The target is a T9SS type A sorting domain-containing protein from Porphyromonas.

Target sequence: MSSIIATGEEPSEEERDEPKEFNEILGDTQIRLYPNSVESVLTISIGSLEDKGKYAIFNMHGSLVLQGSLNHGDTKVDMSRLPAGNYAMRLFIGKEQSTWKIIKK

Starting antibody Fv, numbered sequentially along each chain: VH: EVQLVESGGGLVQPGGSLRLSCAASGFSLGDYDIHWVRQAPGKGLEWVASIDEDDGSTSYADSVKGRFTISADTSKNTAYLQMNSLRAEDTAVYYCARGREDENIPISINREFQYWGQGTLVTVSS VL: DIQMTQSPSSLSASVGDRVTITCRASQSIGFDVAWYQQKPGKAPKLLIYSMFFLASGVPSRFSGSRSGTDFTLTISSLQPEDFATYYCQQTRREPGTFGQGTKVEIK

Computed backbone of the complex, before any changes:
């Protein structure tokens, strides 16, 4: 469960108390995402970035609410203006994608 | 408004060749990757081939590598699947497919197939 | 290639039943799953993408869930128009591979 699976699986209960960050390898790129429950700022930390990288955040109705380019190192995403609730973040690097559940407090 | 129309299916002998067409309307082929997905009678969906609109690179399922060639002609807004050395197990309905619209998602990785043609049947039989 | 193993291969159900269909990925794919419905003689229709989102025009009785590498499509109250074959697809990386399909038949 530790390094590949993003926290925020939605069985109705226990997995929500899992790690404060997510770790994943997407293509050749190592990604850390923290915190997994966001009060204001989400950090996307990338070890190396060879291809063009992008993030997009959607509400649960599928509407885009935030987007931007991924930076080598840290990308800070200001979620402070978003209502509390669940969001889906999609990361795109090269020809791979990764979808993550983000909880905004 | 988005439409994909396959054509060129038919009956062919083993070892034969056939070229399928996928005519696109309501969008430009230069803006989206095109995929071929096939379905043998009574069986499930099998991805076959794709062409990347950015660099023209192609990808193939192992079952068809060396025998099938995907291409696109943007001036005719049409993609093609050239099928050579056909075998009985290539008998299937062949669909072309395109991903969802999302201006914020890179087209080359959009594998959520919202649009499909009606399919064209290829029967390989002696 | 990432394999998607779908079960059951078929099931029989009545209108109003809750129906679940499971798909297991051969490796971690996060939430990158799509679900399709296909009726006889028709092309597949996208139902759910990125596990969370209903495609346009898809009724809310359809939903997806995940536990690790196990993904579930749920139809909360089966309707007559839902008798069809359903496919999962991993969308994490090329090639986007499909499960083998689940045929939902009237009991």
């Amino acid at each position: 469960m530790s390094s590949i699976i993003a926290t925020g699986e939605e069985p109705s209960e226990e997995e929500r108390d899992e790690p404060k960050e997510f770790n994943e390898i997407l293509g050749d790129t190592q990604i850390r995402l923290y915190p997994n429950s966001v009060e204001s700022v989400l950090t996307i930390s990338i070890g190396s970035l060879e291809d063009k990288g992008k993030y997009a955040i959607f509400n649960m109705h599928g509407s885009l609410v935030l987007q931007g380019s991924l930076n080598h190192g840290d990308t800070k995403v200001d979620m402070s203006r978003l209502p509390a609730g669940n969001y889906a973040m999609r990361l795109f690097i090269g020809k791979e994608q990764s979808t993550w559940k983000i909880i905004k407090k | 408004e988005v439409q994909l129309v396959e054509s060129g299916g038919g009956l062919v002998q083993p070892g034969g060749s056939l070229r399928l067409s996928c005519a696109a309307s309501g969008f430009s082929l230069g803006d989206y990757d095109i995929h071929w997905v096939r379905q043998a009678p009574g069986k499930g969906l099998e991805w076959v081939a794709s062409i990347d609109e950015d660099d023209g690179s192609t990808s193939y399922a192992d079952s068809v590598k060396g025998r099938f060639t995907i291409s696109a002609d943007t001036s005719k807004n049409t993609a093609y699947l050239q099928m050579n050395s056909l075998r009985a197990e290539d008998t299937a309905v062949y669909y072309c497919a395109r991903g969802r619209e999302d201006e914020n998602i890179p087209i080359s990785i959009n594998r959520e197939f919202q649009y499909w043609g009606q399919g064209t049947l290829v029967t390989v039989s002696s | 290639d990432i394999q998607m193993t779908q079960s059951p291969s078929s099931l029989s159900a009545s209108v109003g039943d809750r129906v679940t269909i499971t798909c297991r990925a051969s490796q971690s794919i996060g939430f990158d799953v799509a679900w399709y419905q296909q009726k006889p003689g028709k092309a597949p229709k996208l139902l759910i993408y990125s596990m969370f989102f209903l495609a346009s025009g898809v009724p809310s009785r359809f939903s997806g869930s995940r536990s690790g590498t196990d993904f579930t499509l749920t139809i909360s109250s089966l309707q007559p128009e839902d008798f069809a074959t359903y496919y999962c697809q991993q969308t994490r990386r090329e090639p986007g591979t499909f499960g083998q399909g689940t045929k939902v038949e009237i009991k």

None of these binders has been made or tested, so all structures and binding effects are predictions.

## Variant 1: CDR-H3 and CDR-L3

What does heavy N104D + light E94G do to the starting design, the first parent sequence?

Result: Predicted binding is about the same, so the parent sequence stays. Heavy D104 rests against target L64 as the similarly shaped asparagine does. Light position 94 has no stable contact either way. Nearby, light R92 gains packing against target E24, while light R93 loses its salt bridge to target E96.

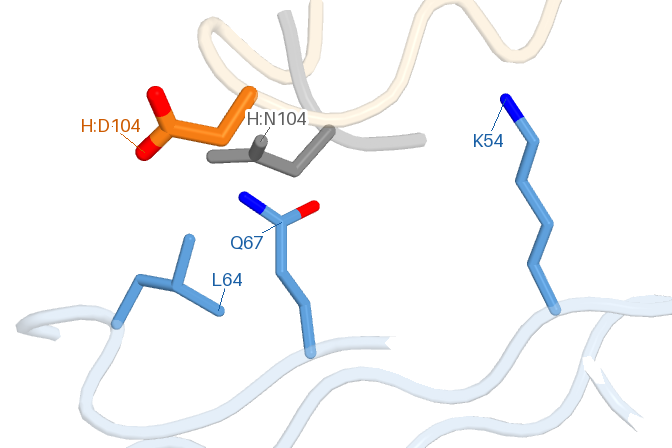
Heavy N104D is shown with the old side chain gray, the new one orange, and target K54, L64 and Q67 blue. Here and below, any dashes link polar atoms that lie close in one sampled model; the text goes by what most predictions agree on, which may be fewer bonds.

## Variant 2: CDR-H3

How does heavy P106M + I109N fare?

Result: It roughly matches the parent sequence in silico and is not kept. Heavy M106 only grazes target K54. Heavy position 109 trades packing against target K95 for a hydrogen bond to target R90, and gains and losses elsewhere may also cancel.

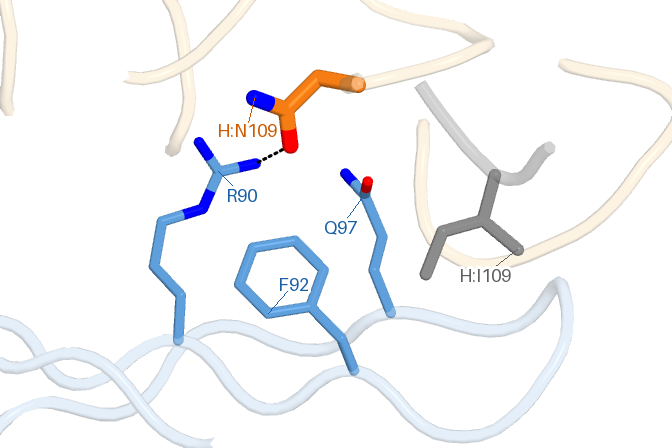
Heavy I109N appears with target R90, F92 and Q97, the old binder overlaid on the new pose.

## Variant 3: CDR-L1 and framework

What follows from light S28D + Y49V?

Result: Expected affinity hardly moves, and the parent sequence stands. Both positions are peripheral: light D28 just reaches target W100, and the smaller light V49 brushes target I4 and R90, where tyrosine only skims R90.

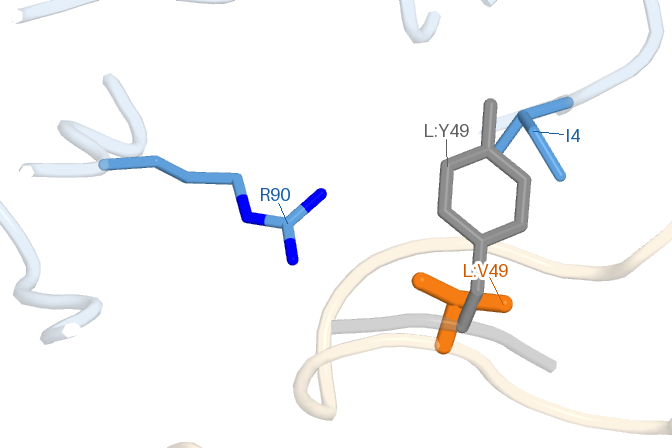
Light Y49V is drawn with target I4 and R90.

## Variant 4: CDR-H2 and CDR-L1

Does heavy S57E + light S28I alter the prediction?

Result: Predicted binding is essentially unchanged, and neither replacement is kept. Heavy E57 forms a new salt bridge with target K95, while light I28 finds no lasting contact. An added charge pair need not help, perhaps because both charges must give up contact with water.

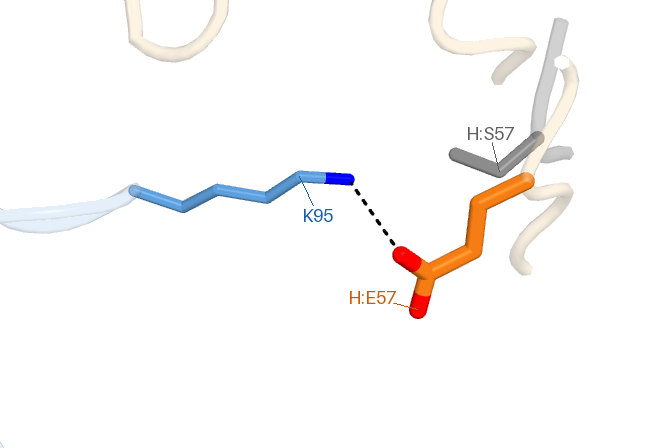
Heavy S57E is shown with target K95.

## Variant 5: CDR-H3 and CDR-L2

What happens with heavy I109L + light F52I?

Result: The pair is predicted to impair binding and is dropped. Heavy L109 preserves the contact with target K95. Light F52 lies against target M60, A88, T99 and K101, but isoleucine reaches only M60, suggesting that this patch suits a broad aromatic ring.

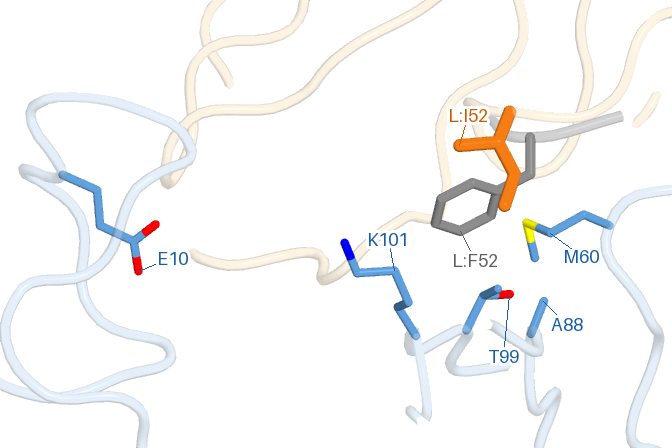
Light F52I appears with target M60, A88, T99 and K101.

## Variant 6: CDR-H3 and CDR-L1

How does heavy E112Q + light S28G compare?

Result: It is expected to reduce affinity sharply and is discarded. In the parent sequence, heavy E112 forms a salt bridge with target R90, which neutral glutamine cannot do. Light S28 has no regular partner and tolerates other replacements, so the lost charge is the likelier cause. The variant cannot be placed reliably on the target, leaving this explanation uncertain.

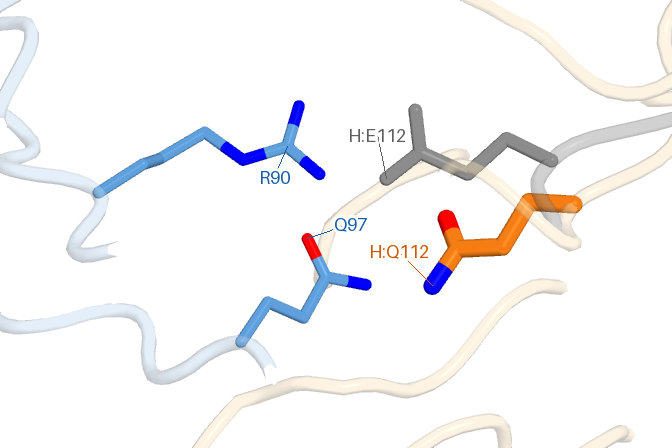
Heavy E112Q is overlaid on the earlier pose, with target R90 and Q97.

## Variant 7: CDR-H3 and CDR-L2

What comes of heavy N104D + light F52I?

Result: This variant underperforms in silico, so the parent sequence remains. Heavy D104 still touches target L64, and light I52 again retains only target M60. The pose shifts, and heavy I109 leaves target K95. Light F52I, shared with variant 5, is the probable cause, though it is not tried alone.

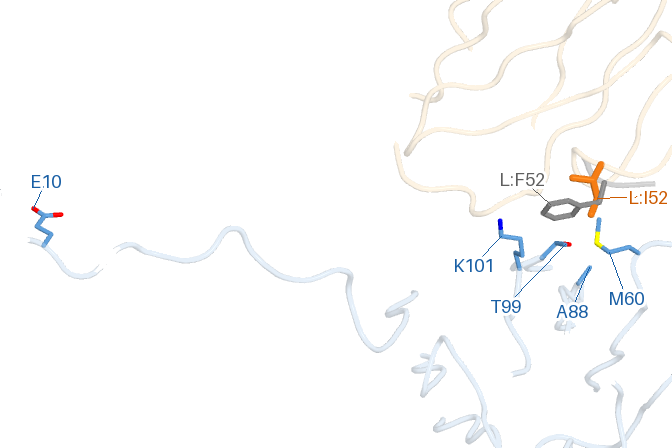
Light F52I is drawn with target M60, A88, T99 and K101.

## Variant 8: CDR-L1 and CDR-L3

What is the effect of light G30N + R92K?

Result: The pair is predicted to improve binding and gives the new parent sequence. Where glycine has no stable contact, light N30 hydrogen-bonds to target E24 and S98 and leans on W100. Light K92, like arginine, pairs with target E24 and bonds to the Q97 backbone. The pose shifts, and heavy I109 loses target K95. The new amide contacts plausibly explain the gain, but neither replacement is isolated.

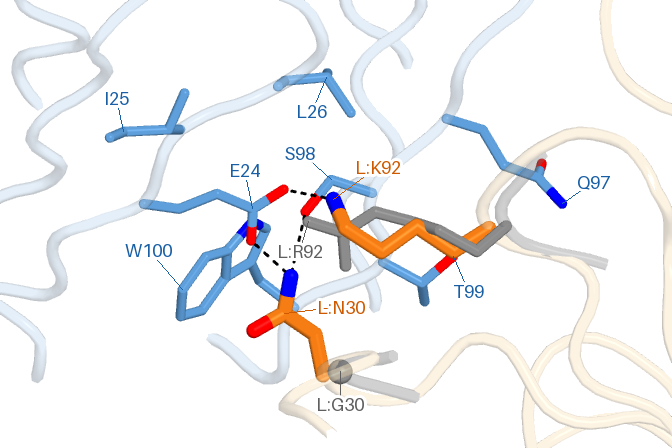
Light G30N + R92K is shown with target E24, Q97, S98 and W100.

## Variant 9: CDR-L2 and CDR-L3

Where does light F53L + T91S lead?

Result: It is predicted to diminish binding and is set aside. Light F53 spans target F58, M60, G62 and A88, whereas leucine meets only M60 in a shifted pose. Light S91 keeps the hydrogen bonds to target Q97, but light F52 loses target T99. Thinner packing in this particular pose may be responsible.

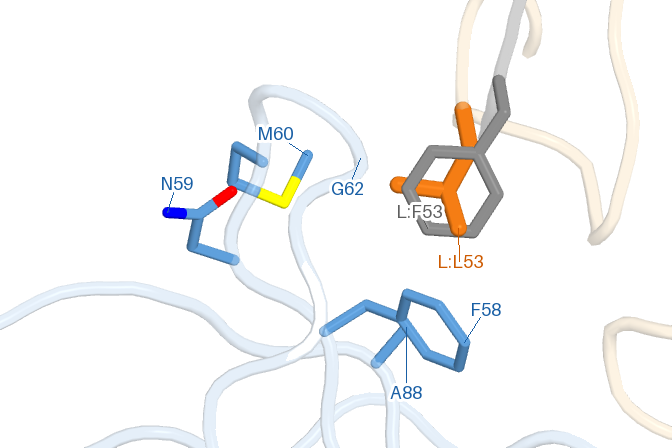
Light F53L appears with target F58, M60, G62 and A88.

## Variant 10: CDR-H2 and CDR-L1

How does heavy D52H + light F31P perform?

Result: It outperforms the parent sequence in silico and takes its place. Heavy H52 still touches target K95 but lacks the salt bridge. Light P31, with no backbone NH, gives up the backbone hydrogen bond to target T99, along with phenylalanine's packing against T99, W100 and K101. As the pose moves, light D32 gains a salt bridge to target R90, and light S50 a hydrogen bond to target T99. These mixed changes do not clearly explain the gain.

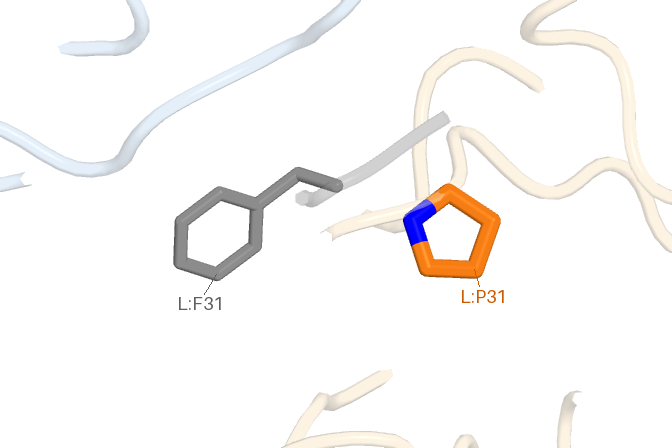
Light F31P is shown with the old binder overlaid on the new pose and no target residue near enough to draw.

## Variant 11: CDR-L1 and CDR-L2

What does light P31D + F53L bring?

Result: The combination is expected to enhance affinity and becomes the parent sequence. Light D31 restores the backbone pairing with target T99 and the packing along T99, W100 and K101, adding a hydrogen bond to the K101 backbone. Light L53 holds target M60 and A88 but loses G62. In the shifted pose, heavy D55 gains a salt bridge to target K95, while light D32 loses its bridge to target R90. Given variant 9, the recovered strand contacts seem a likelier cause than the leucine.

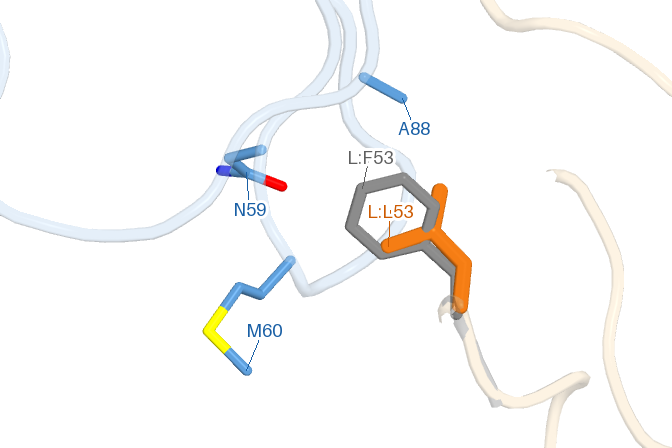
Light F53L appears with target N59, M60 and A88, the old binder overlaid on the new pose.

## Variant 12: CDR-H3

Does heavy P106D + I107V make a difference?

Result: Modelled binding stays level, so the parent sequence is retained. Heavy position 106 loses a glancing contact with target K54, and heavy V107 newly meets target F92, with no evident net benefit.

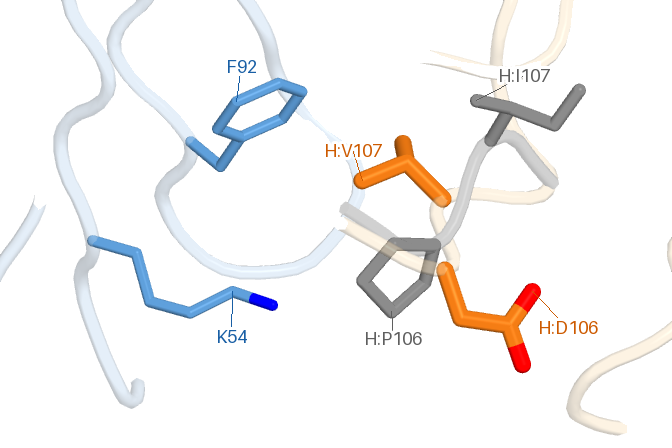
Heavy P106D + I107V is drawn with target K54 and F92.

## Variant 13: CDR-L1 and CDR-L2

What happens with light D31Q + S50Q?

Result: The pair is predicted to impair binding severely and is rejected. Light Q31 keeps target T99 and W100 but loses K101. Light Q50 presses against target R90 and T99 without serine's hydrogen bond to R90. Light M51 also loses target K101, and light F52 loses target N86 and Y87. The longer side chains may crowd this region, and the lost negative charge may matter too.

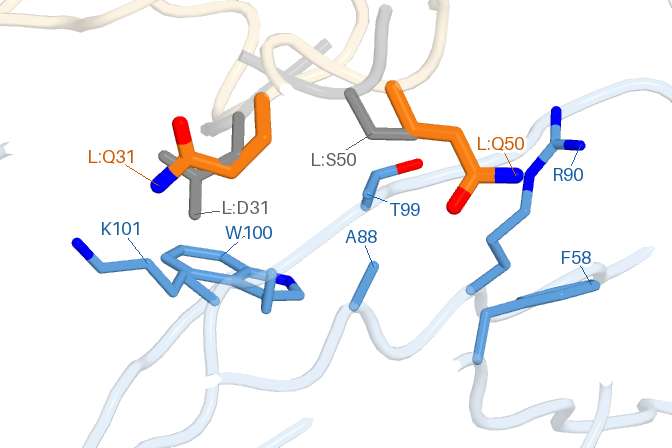
Light D31Q + S50Q is shown with target R90, T99, W100 and K101.

## Variant 14: CDR-H3

How does heavy I107V + S108Y fare?

Result: Little changes in predicted affinity, and the parent sequence stays. Neither original residue engages the target consistently. Heavy V107 merely grazes target K54, and the large heavy Y108 finds no lasting partner.

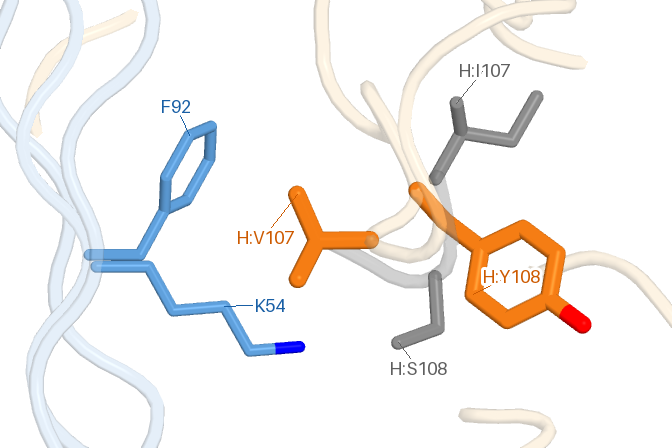
Heavy I107V + S108Y appears with target K54 and F92, the old binder overlaid on the new pose.

## Variant 15: CDR-H3

What about heavy S108Y + F113L?

Result: It roughly ties with the parent sequence in silico and is not adopted. Here heavy Y108 hydrogen-bonds to the backbone of target G94 and lies against K95, while heavy position 113 remains without a stable contact. The tyrosine's contacts, absent in variant 14, may be too loose to matter.

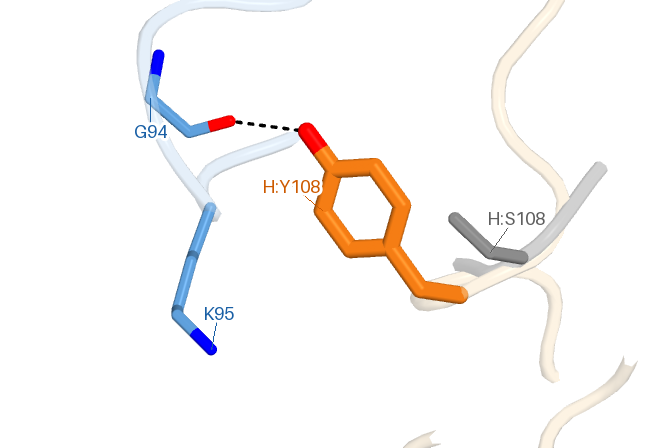
Heavy S108Y is drawn with target G94 and K95.

## Variant 16: CDR-H3 and CDR-L2

What follows from heavy I105K + light L53F?

Result: This variant is predicted to diminish binding greatly and is dropped. Heavy I105 nestles against hydrophobic target A56, L64 and F92, and lysine abandons that patch. Light F53 regains target G62, but the pose shifts and light D31, M51 and F52 all lose contacts. Since earlier parent sequences carry light F53, the charged lysine is the stronger suspect.

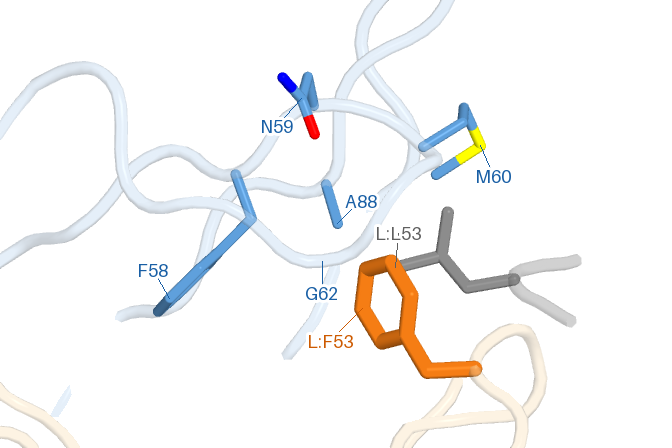
Light L53F is shown with target F58, M60, G62 and A88.

## The resulting design

Variant 11 is the best overall and far outperforms the starting design in silico, with a confidently predicted interface. It carries heavy D52H and light G30N + F31D + F53L + R92K.

Final sequence: VH: EVQLVESGGGLVQPGGSLRLSCAASGFSLGDYDIHWVRQAPGKGLEWVASIHEDDGSTSYADSVKGRFTISADTSKNTAYLQMNSLRAEDTAVYYCARGREDENIPISINREFQYWGQGTLVTVSS VL: DIQMTQSPSSLSASVGDRVTITCRASQSINDDVAWYQQKPGKAPKLLIYSMFLLASGVPSRFSGSRSGTDFTLTISSLQPEDFATYYCQQTKREPGTFGQGTKVEIK

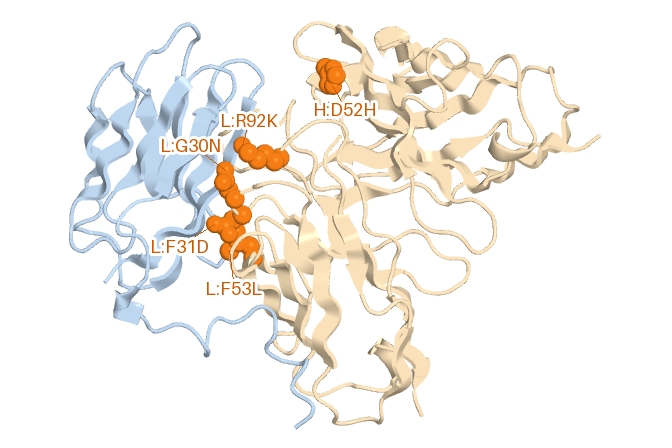
The whole final complex shows the target in pale blue, the binder in pale orange, and side chains that differ from the start as orange spheres.

## What this target wants

The predictions favor compact polar side chains along the target strand from Q97 to K101, where light N30, D31 and D32 and the backbone of light T91 supply hydrogen bonds. Beside them, they favor an aromatic ring at light 52 and a hydrophobic residue at light 53, where the choice of leucine or phenylalanine is unresolved. Heavy 105 appears to need a nonpolar side chain for target A56, L64 and F92.

Complementary charges complete the modelled interface. Heavy E112 pairs with target R90, which also hydrogen-bonds to the small light S50. Heavy D54 and D55 meet target K95, and light K92 and R93 meet target E24 and E96, respectively.

The predictions argue against neutralizing heavy E112, charging heavy 105, removing the ring of light F52, or placing glutamine at both light 31 and 50, although each warning rests on paired replacements. Extra contacts from heavy 57 and 106 to 108 bring little predicted benefit.